How does a small protein grip a surface made largely of leucines, isoleucines and prolines? Such side chains offer no hydrogen bonds, so a binder must match their shape and make use of the polar groups scattered among them. That is the problem posed by this site on a plastid lipid-associated protein/fibrillin conserved domain-containing protein from Prochlorococcus marinus.

Here is the target: MIKLSEFESAVDIPNQFERLMGVWELRWSSSKSPVLNYSPLLNNFQILDLDKSRALNFLSPKGFLGKLLSTNILAKLDIIDQKRINVTFEKAGIIGPQVFGKNMVFLSEIKTAQTGWLDTTVLTDKLRVCRGYKGTTFALLKREDLLIADFFNPINN

We start from a 66-residue minibinder, two helices joined by an acidic loop: SLSKELKKAASLAGKLIKMAKKAFKDFDDDDFDDDDFDDDDDAEEYLKLATQLVKSLIKIIDLLNQ

The two are predicted to dock like this:
């Protein structure tokens, strides 16, 4: 069995932008609280748009209800070294139903903005494992069927 | 009334945002990591609140079109 340290030493984010950039579905976390860890009822995505140094944490119901509403947390990304990305949370809010072809957007600045980080321990074409600054491990699968622009376009109009 | 519905939507949105911050706790404010919330029904609670917020937003749209 390949040890985690061998995967971690292979992580080199500055040279792996195309592998890292995209839509990542949260499949598992080591959080002792099972709240929104993984659920067949919800979409739980991390969208990494490295070209613009930004990320979006996206939570919505699966199915039609999720087309009408999502909860979004916007962050700035700063690549620190081969495995660490600093994450600064900037805005949080709701993307609601469309009115005349445009989504209702209710985003506001996070008043107590705080910088954390993610240390990437596994990065393949499809699997991403990372540790947050509070010690939680996240395992994510890449959703190649989903486009970064589809998540950001409703926000940036 | 529109004012009452706007307050309801704001309250529901706040609850949904708080739940999302808990789901991404190592990306977010430490204040949400110390929550002793331990409800196995959190995904279903999110759906319930999301349904209520969608209904509220649709009602707001209807009121604005009067």
């Amino acid at each position: 069995m390949i040890k985690l340290s061998e995967f971690e030493s292979a992580v080199d984010i500055p040279n792996q932008f195309e592998r890292l950039m995209g839509v990542w579905e949260l499949r598992w976390s080591s959080s002792k609280s099972p709240v929104l860890n993984y659920s067949p009822l919800l979409n739980n995505f991390q969208i990494l748009d490295l070209d613009k140094s930004r990320a979006l944490n996206f939570l919505s119901p699966k199915g039609f209800l999720g087309k009408l509403l999502s909860t979004n947390i916007l962050a700035k990304l700063d690549i620190i070294d081969q495995k660490r990305i600093n994450v600064t949370f900037e805005k949080a809010g709701i993307i609601g139903p469309q009115v005349f072809g445009k989504n209702m957007v209710f985003l506001s600045e996070i008043k107590t903005a705080q910088t954390g980080w993610l240390d990437t321990t596994v990065l393949t074409d499809k699997l991403r494992v990372c540790r947050g600054y509070k010690g939680t491990t996240f395992a994510l699968l890449k959703r190649e069927d989903l486009l970064i622009a589809d998540f950001f376009n409703p926000i940036n109009n | 009334s529109l004012s009452k519905e706007l307050k309801k939507a704001a309250s529901l949105a706040g609850k949904l945002i708080k739940m999302a911050k808990k789901a991404f706790k190592d990306f977010d404010d430490d204040d949400f990591d110390d929550d002793d919330f331990d409800d196995d029904d959190d995904a279903e609670e999110y759906l319930k609140l999301a349904t209520q917020l969608v209904k509220s937003l649709i009602k707001i749209i209807d009121l604005l079109n009067q």

Every structure and outcome here is computed, and none has been checked by experiment. Each step mutates the binder and is compared with the running best.

We begin with K21->L in the first helix and L47->M in the second, and predicted binding is about unchanged. Position 21 still meets the target's I73, and position 47 still meets its L41, L42 and P61. Neither side chain finds a new partner, and we keep the starting design.

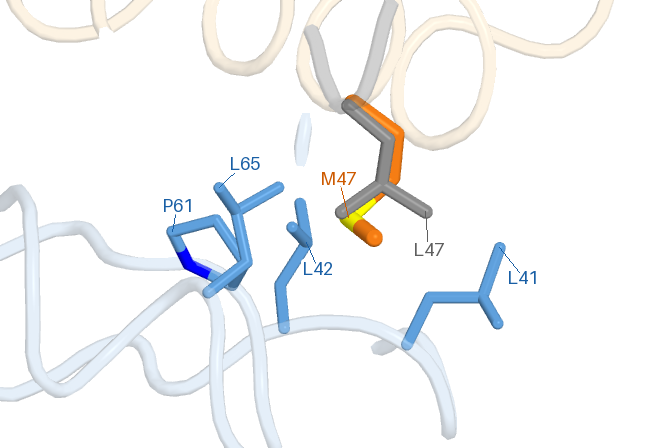
L47->M near target L41, L42, P61 and L65, with the old side chain gray, the new one orange and target residues blue. In every panel, a dashed line is a polar contact in that particular model; only those that persist from model to model count as bonds in the text.

Next come F24->S and F27->T, and the predicted verdict is a large loss. F24, in the first helix, lies against target N44, N57 and I73, while F27, in the loop, reaches target V87, F89 and L118. The variant cannot be placed reliably. Small polar groups probably cannot fill the space two rings leave, though we cannot apportion the loss.

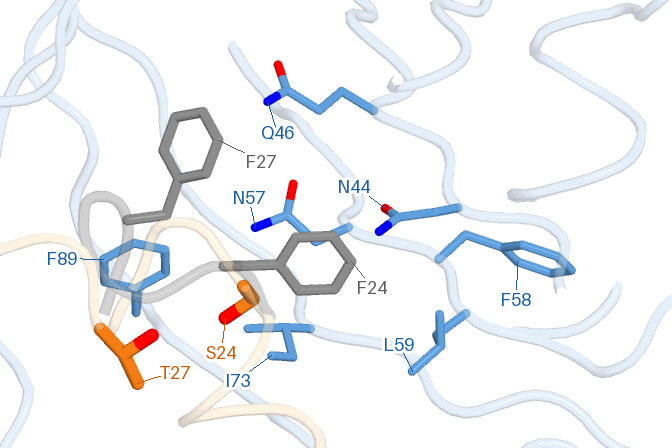
F24->S and F27->T laid onto the earlier pose, near target N44, N57, I73 and F89.

With A13->M and K21->F, both in the first helix, modelled binding moves upward. A13 only grazes target I94, whereas methionine rests on I94 and F106. Phenylalanine keeps lysine's contact with target I73 and adds F89, A92 and I110. Nearby, the binder's D26 gains a hydrogen bond to the backbone of target Y133, although its F27 leaves target F89. Both new side chains seem to cover more nonpolar surface, and the pair becomes the running best.

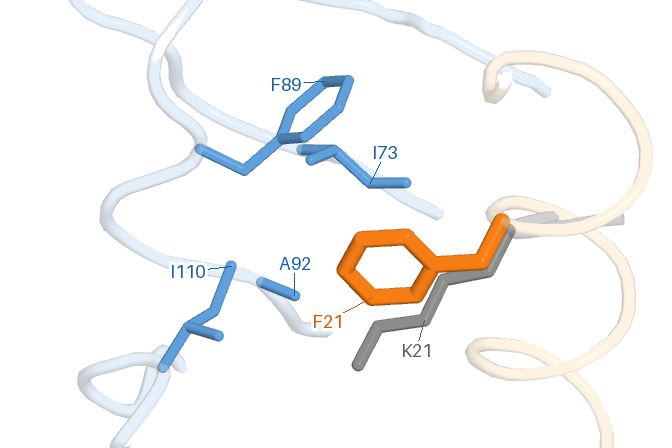
K21->F beside target I73, F89, A92 and I110.

Our model estimates that A23->L with L53->Y sharply diminishes binding. A23 sits against target L36, and L53, in the second helix, against target L69 and I94. No dependable arrangement emerges afterward. Both mutations add bulk where surfaces already meet, so crowding at either is plausible.

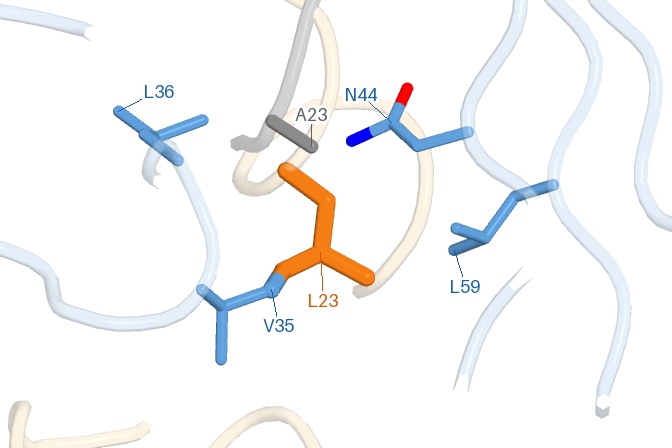
A23->L near target V35, L36, N44 and L59.

The binder with L16->Y and K25->A is predicted to fall far short of the running best. L16, in the first helix, touches target I94, and K25, in the loop, touches target F89. The variant's position is uncertain. Tyrosine may be too large, or lysine's long chain may be missed.

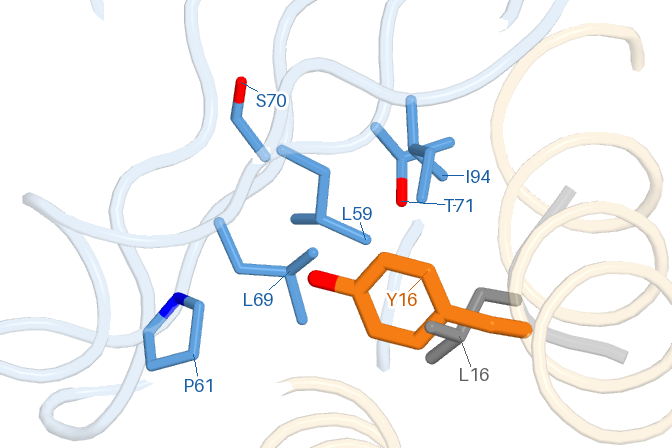
L16->Y near target L59, P61, L69, T71 and I94.

Now take Y46->M and I61->V, both in the second helix: predicted binding is greatly weakened. Y46 nestles among target L42, L59, S60, P61 and T71, hydrogen bonding to T71 and the backbone of L59. I61 meets target V99 and M104. Methionine has neither ring nor hydroxyl, and valine shortens the reach. Either could explain why the model finds no convincing complex.

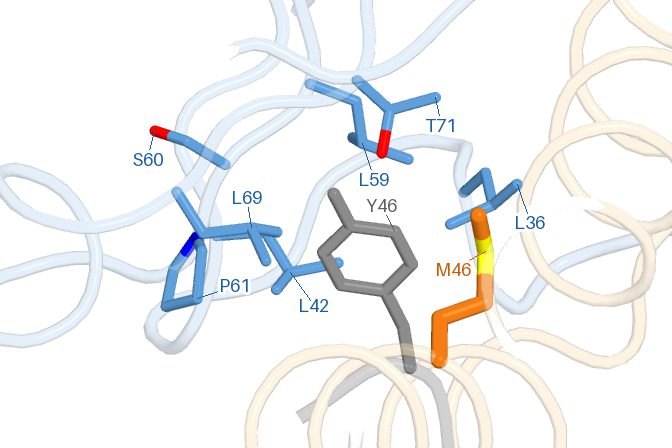
Y46->M laid onto the earlier pose, among target L42, L59, S60, P61 and T71.

For Y46->V alone, the computed verdict is a large loss. Again the binder has no trustworthy placement, and this time one mutation is responsible. A short, branched side chain presumably cannot span tyrosine's pocket, and it has no hydroxyl to offer.

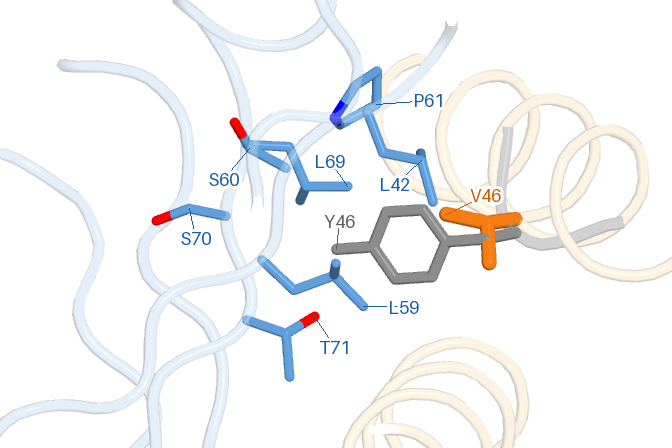
Y46->V among target L42, L59, S60, P61 and T71.

After Y46->F, modelled binding moves downward, though less steeply. The ring keeps the same target neighbors, but the hydrogen bonds to L59 and T71 vanish. The binder's A20, F21 and F24 also lose touch with target T71, I110 and N44, respectively. Together with valine, this suggests that the ring seats the binder and the hydroxyl secures it. Tyrosine stays.

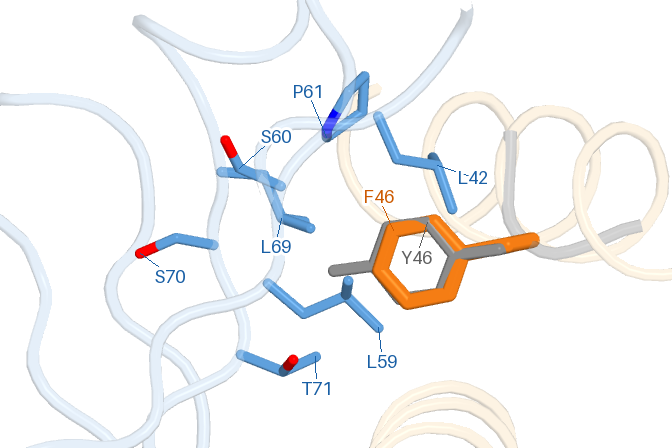
Y46->F among target L42, L59, S60, P61 and T71.

The model estimates that A23->L with A43->F diminishes binding severely. These alanines touch target L36 and L42, respectively, and with both enlarged no reliable complex forms. Leucine at 23 has now appeared in two large losses, which suggests little room there, but it has company each time.

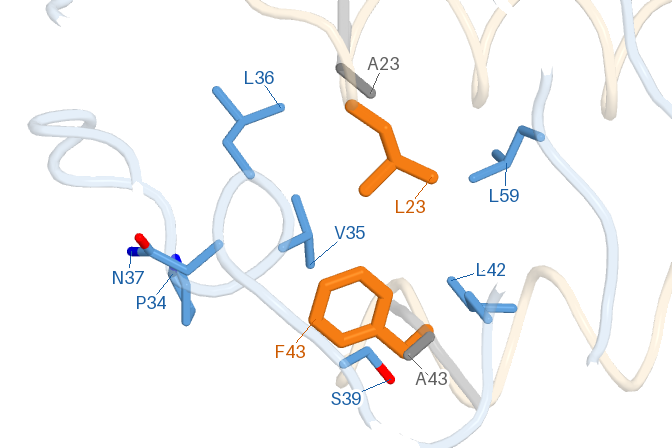
A43->F and A23->L near target V35, L36, S39, L42 and L59.

The binder with A20->T and L57->Q is expected to underperform the running best. In the first helix, threonine extends alanine's contact with target T71 to L59 and I73, and hydrogen bonds to T71. But the binder's F24 loses L59 and I73, and its D31 loses a salt bridge to target K134. In the second helix, leucine rests on target P97 and F106, which glutamine merely brushes. A polar amide probably suits that patch poorly, and one new hydrogen bond does not rescue the pair.

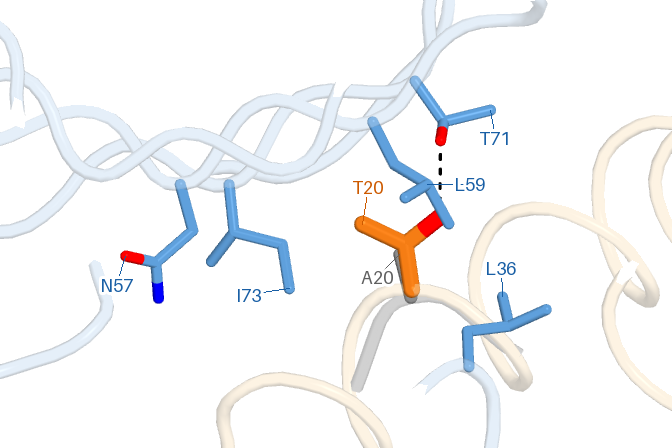
A20->T near target L36, N57, L59, T71 and I73.

With D29->Y in the loop, predicted binding is essentially unchanged. The side chain trades target K32 for Q114, and the binder's F27 regains target F89. These shifts bring no evident benefit, so aspartate stays.

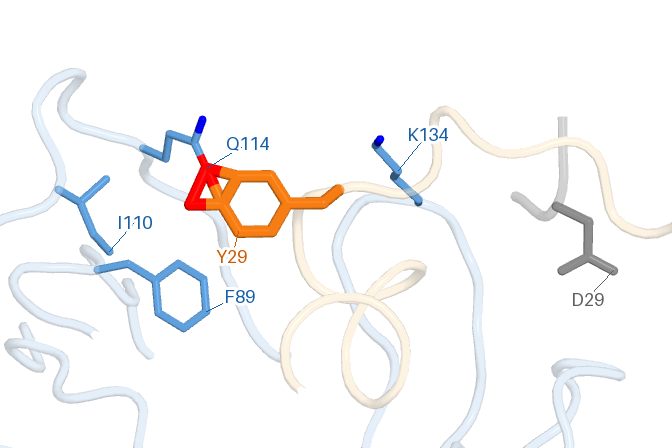
D29->Y near target F89, I110, Q114 and K134, with the old binder laid onto the new pose.

For I17->R and A43->M, the predicted verdict is a heavy loss. I17, in the first helix, lies on target G93, and A43 on target L42. The variant cannot be positioned with confidence. Arginine may bring charge where it is poorly solvated, or methionine may be too long.

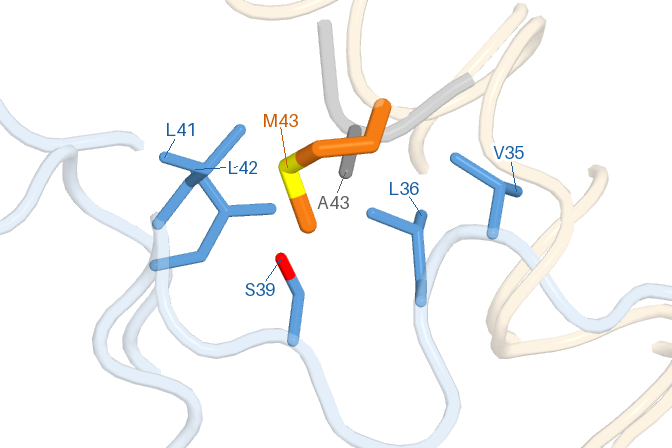
A43->M laid onto the earlier pose, near target V35, L36, S39, L41 and L42.

After A43->P, modelled binding moves upward. Where alanine touches only target L42, proline also meets P34, S39 and L41, although the binder's D42 lets go of target V35. Position 43 opens the second helix, where proline is generally comfortable. Its compact ring may fit where phenylalanine and methionine would not, though those came with other mutations. This becomes the running best.

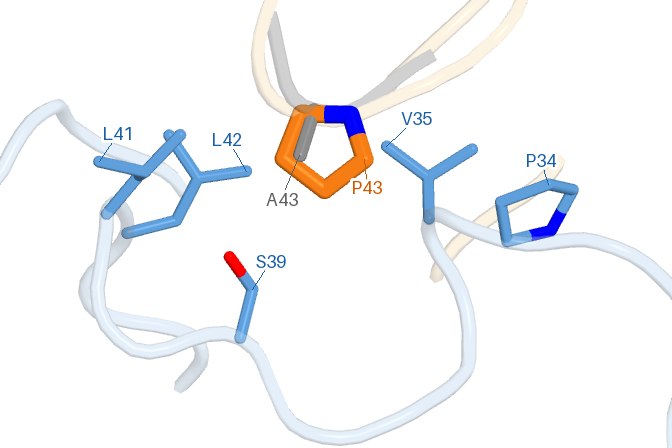
A43->P beside target P34, V35, S39, L41 and L42.

Our model estimates that D31->E leaves binding about the same. Neither acid makes a lasting contact with the target from this loop position, so the extra methylene seems to matter little. We keep aspartate.

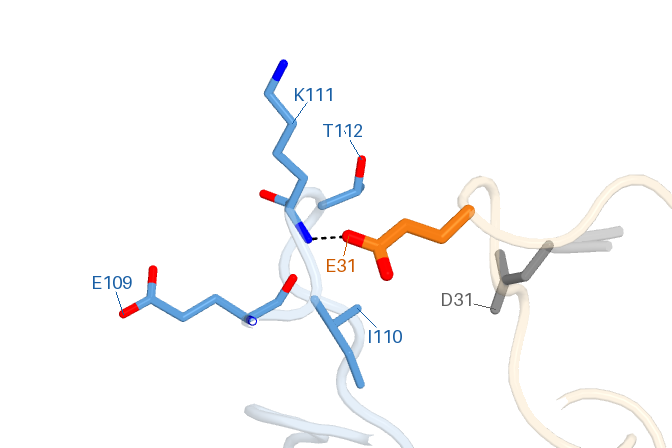
D31->E near target E109, I110, K111 and T112, with the old binder laid onto the new pose.

The binder with L47->V and I58->F, both in the second helix, is predicted to outbind the running best. L47 by now rests only on target P61, and valine just skims L41, L42, P61 and L65. I58 has no persistent partner, whereas phenylalanine reaches target P97. Aromatic rings often sit well against proline, but neither mutation is tested alone. We carry both forward.

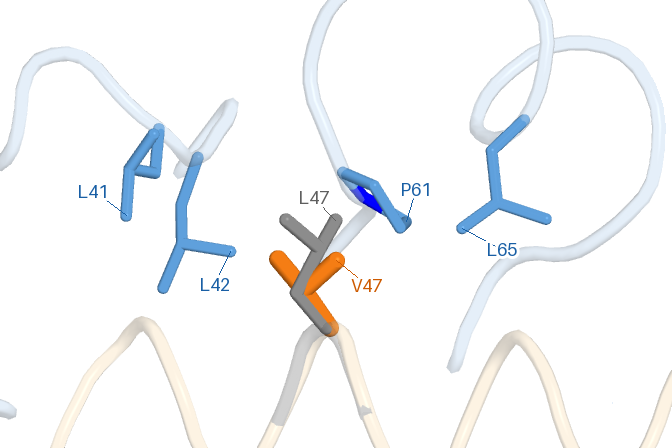
L47->V near target L41, L42, P61 and L65.

D31->E returns on this new background, and predicted binding is again about unchanged. Neither side chain holds on to the target, and the running best stands.

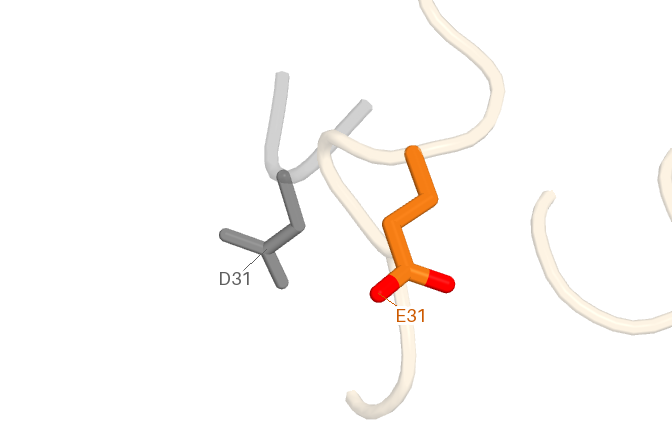
D31->E, with the old binder laid onto the new pose and no target residue close enough to draw.

For A20->D with Y46->F, the computed verdict is a large loss. Both original residues touch target T71, and the variant has no reliable placement. Phenylalanine removes the hydrogen-bonding hydroxyl, while aspartate may bury a charge. Y46->F alone costs less on an earlier background, so aspartate probably adds to the damage.

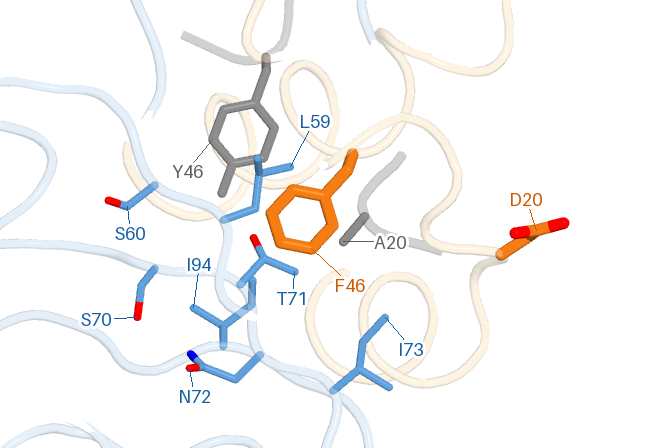
Y46->F and A20->D laid onto the earlier pose, near target L59, S60, T71, I73 and I94.

The best design overall carries A13->M, K21->F, A43->P, L47->V and I58->F. It is predicted to bind far better than the start, with a confidently modelled interface.

Here is its sequence: SLSKELKKAASLMGKLIKMAFKAFKDFDDDDFDDDDFDDDDDPEEYVKLATQLVKSLFKIIDLLNQ

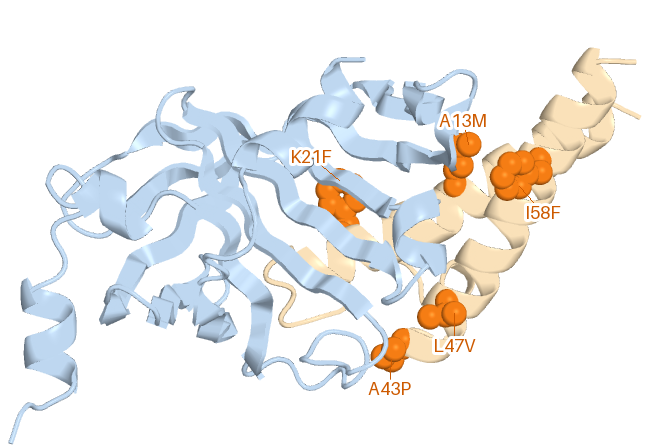
The final complex, with the target pale blue, the binder pale orange and side chains that differ from the start as orange spheres.

So what does this target want? The predictions most clearly favor tyrosine at binder position 46, with both ring and hydroxyl engaged around target L59 and T71, and compact proline at 43 against target S39, L41 and L42. As pairs, they favor M13 with F21, covering target I94, F106, I73 and F89, and V47 with F58, whose ring reaches target P97.

The modelled interface also rests on the binder's nonpolar L16, I17, F24, L53, V54, L57 and I61, and on D26, which hydrogen bonds to the target backbone from Y133 to T136. The swaps tried at loop positions 29 and 31 make little difference.

The predictions argue against replacing Y46. More tentatively, since the evidence comes from paired mutations, they favor keeping the rings at 24 and 27, avoiding extra bulk at 16, 23 and 53 or large side chains at 43, and keeping charge away from 17 and 20 and polar groups away from 57.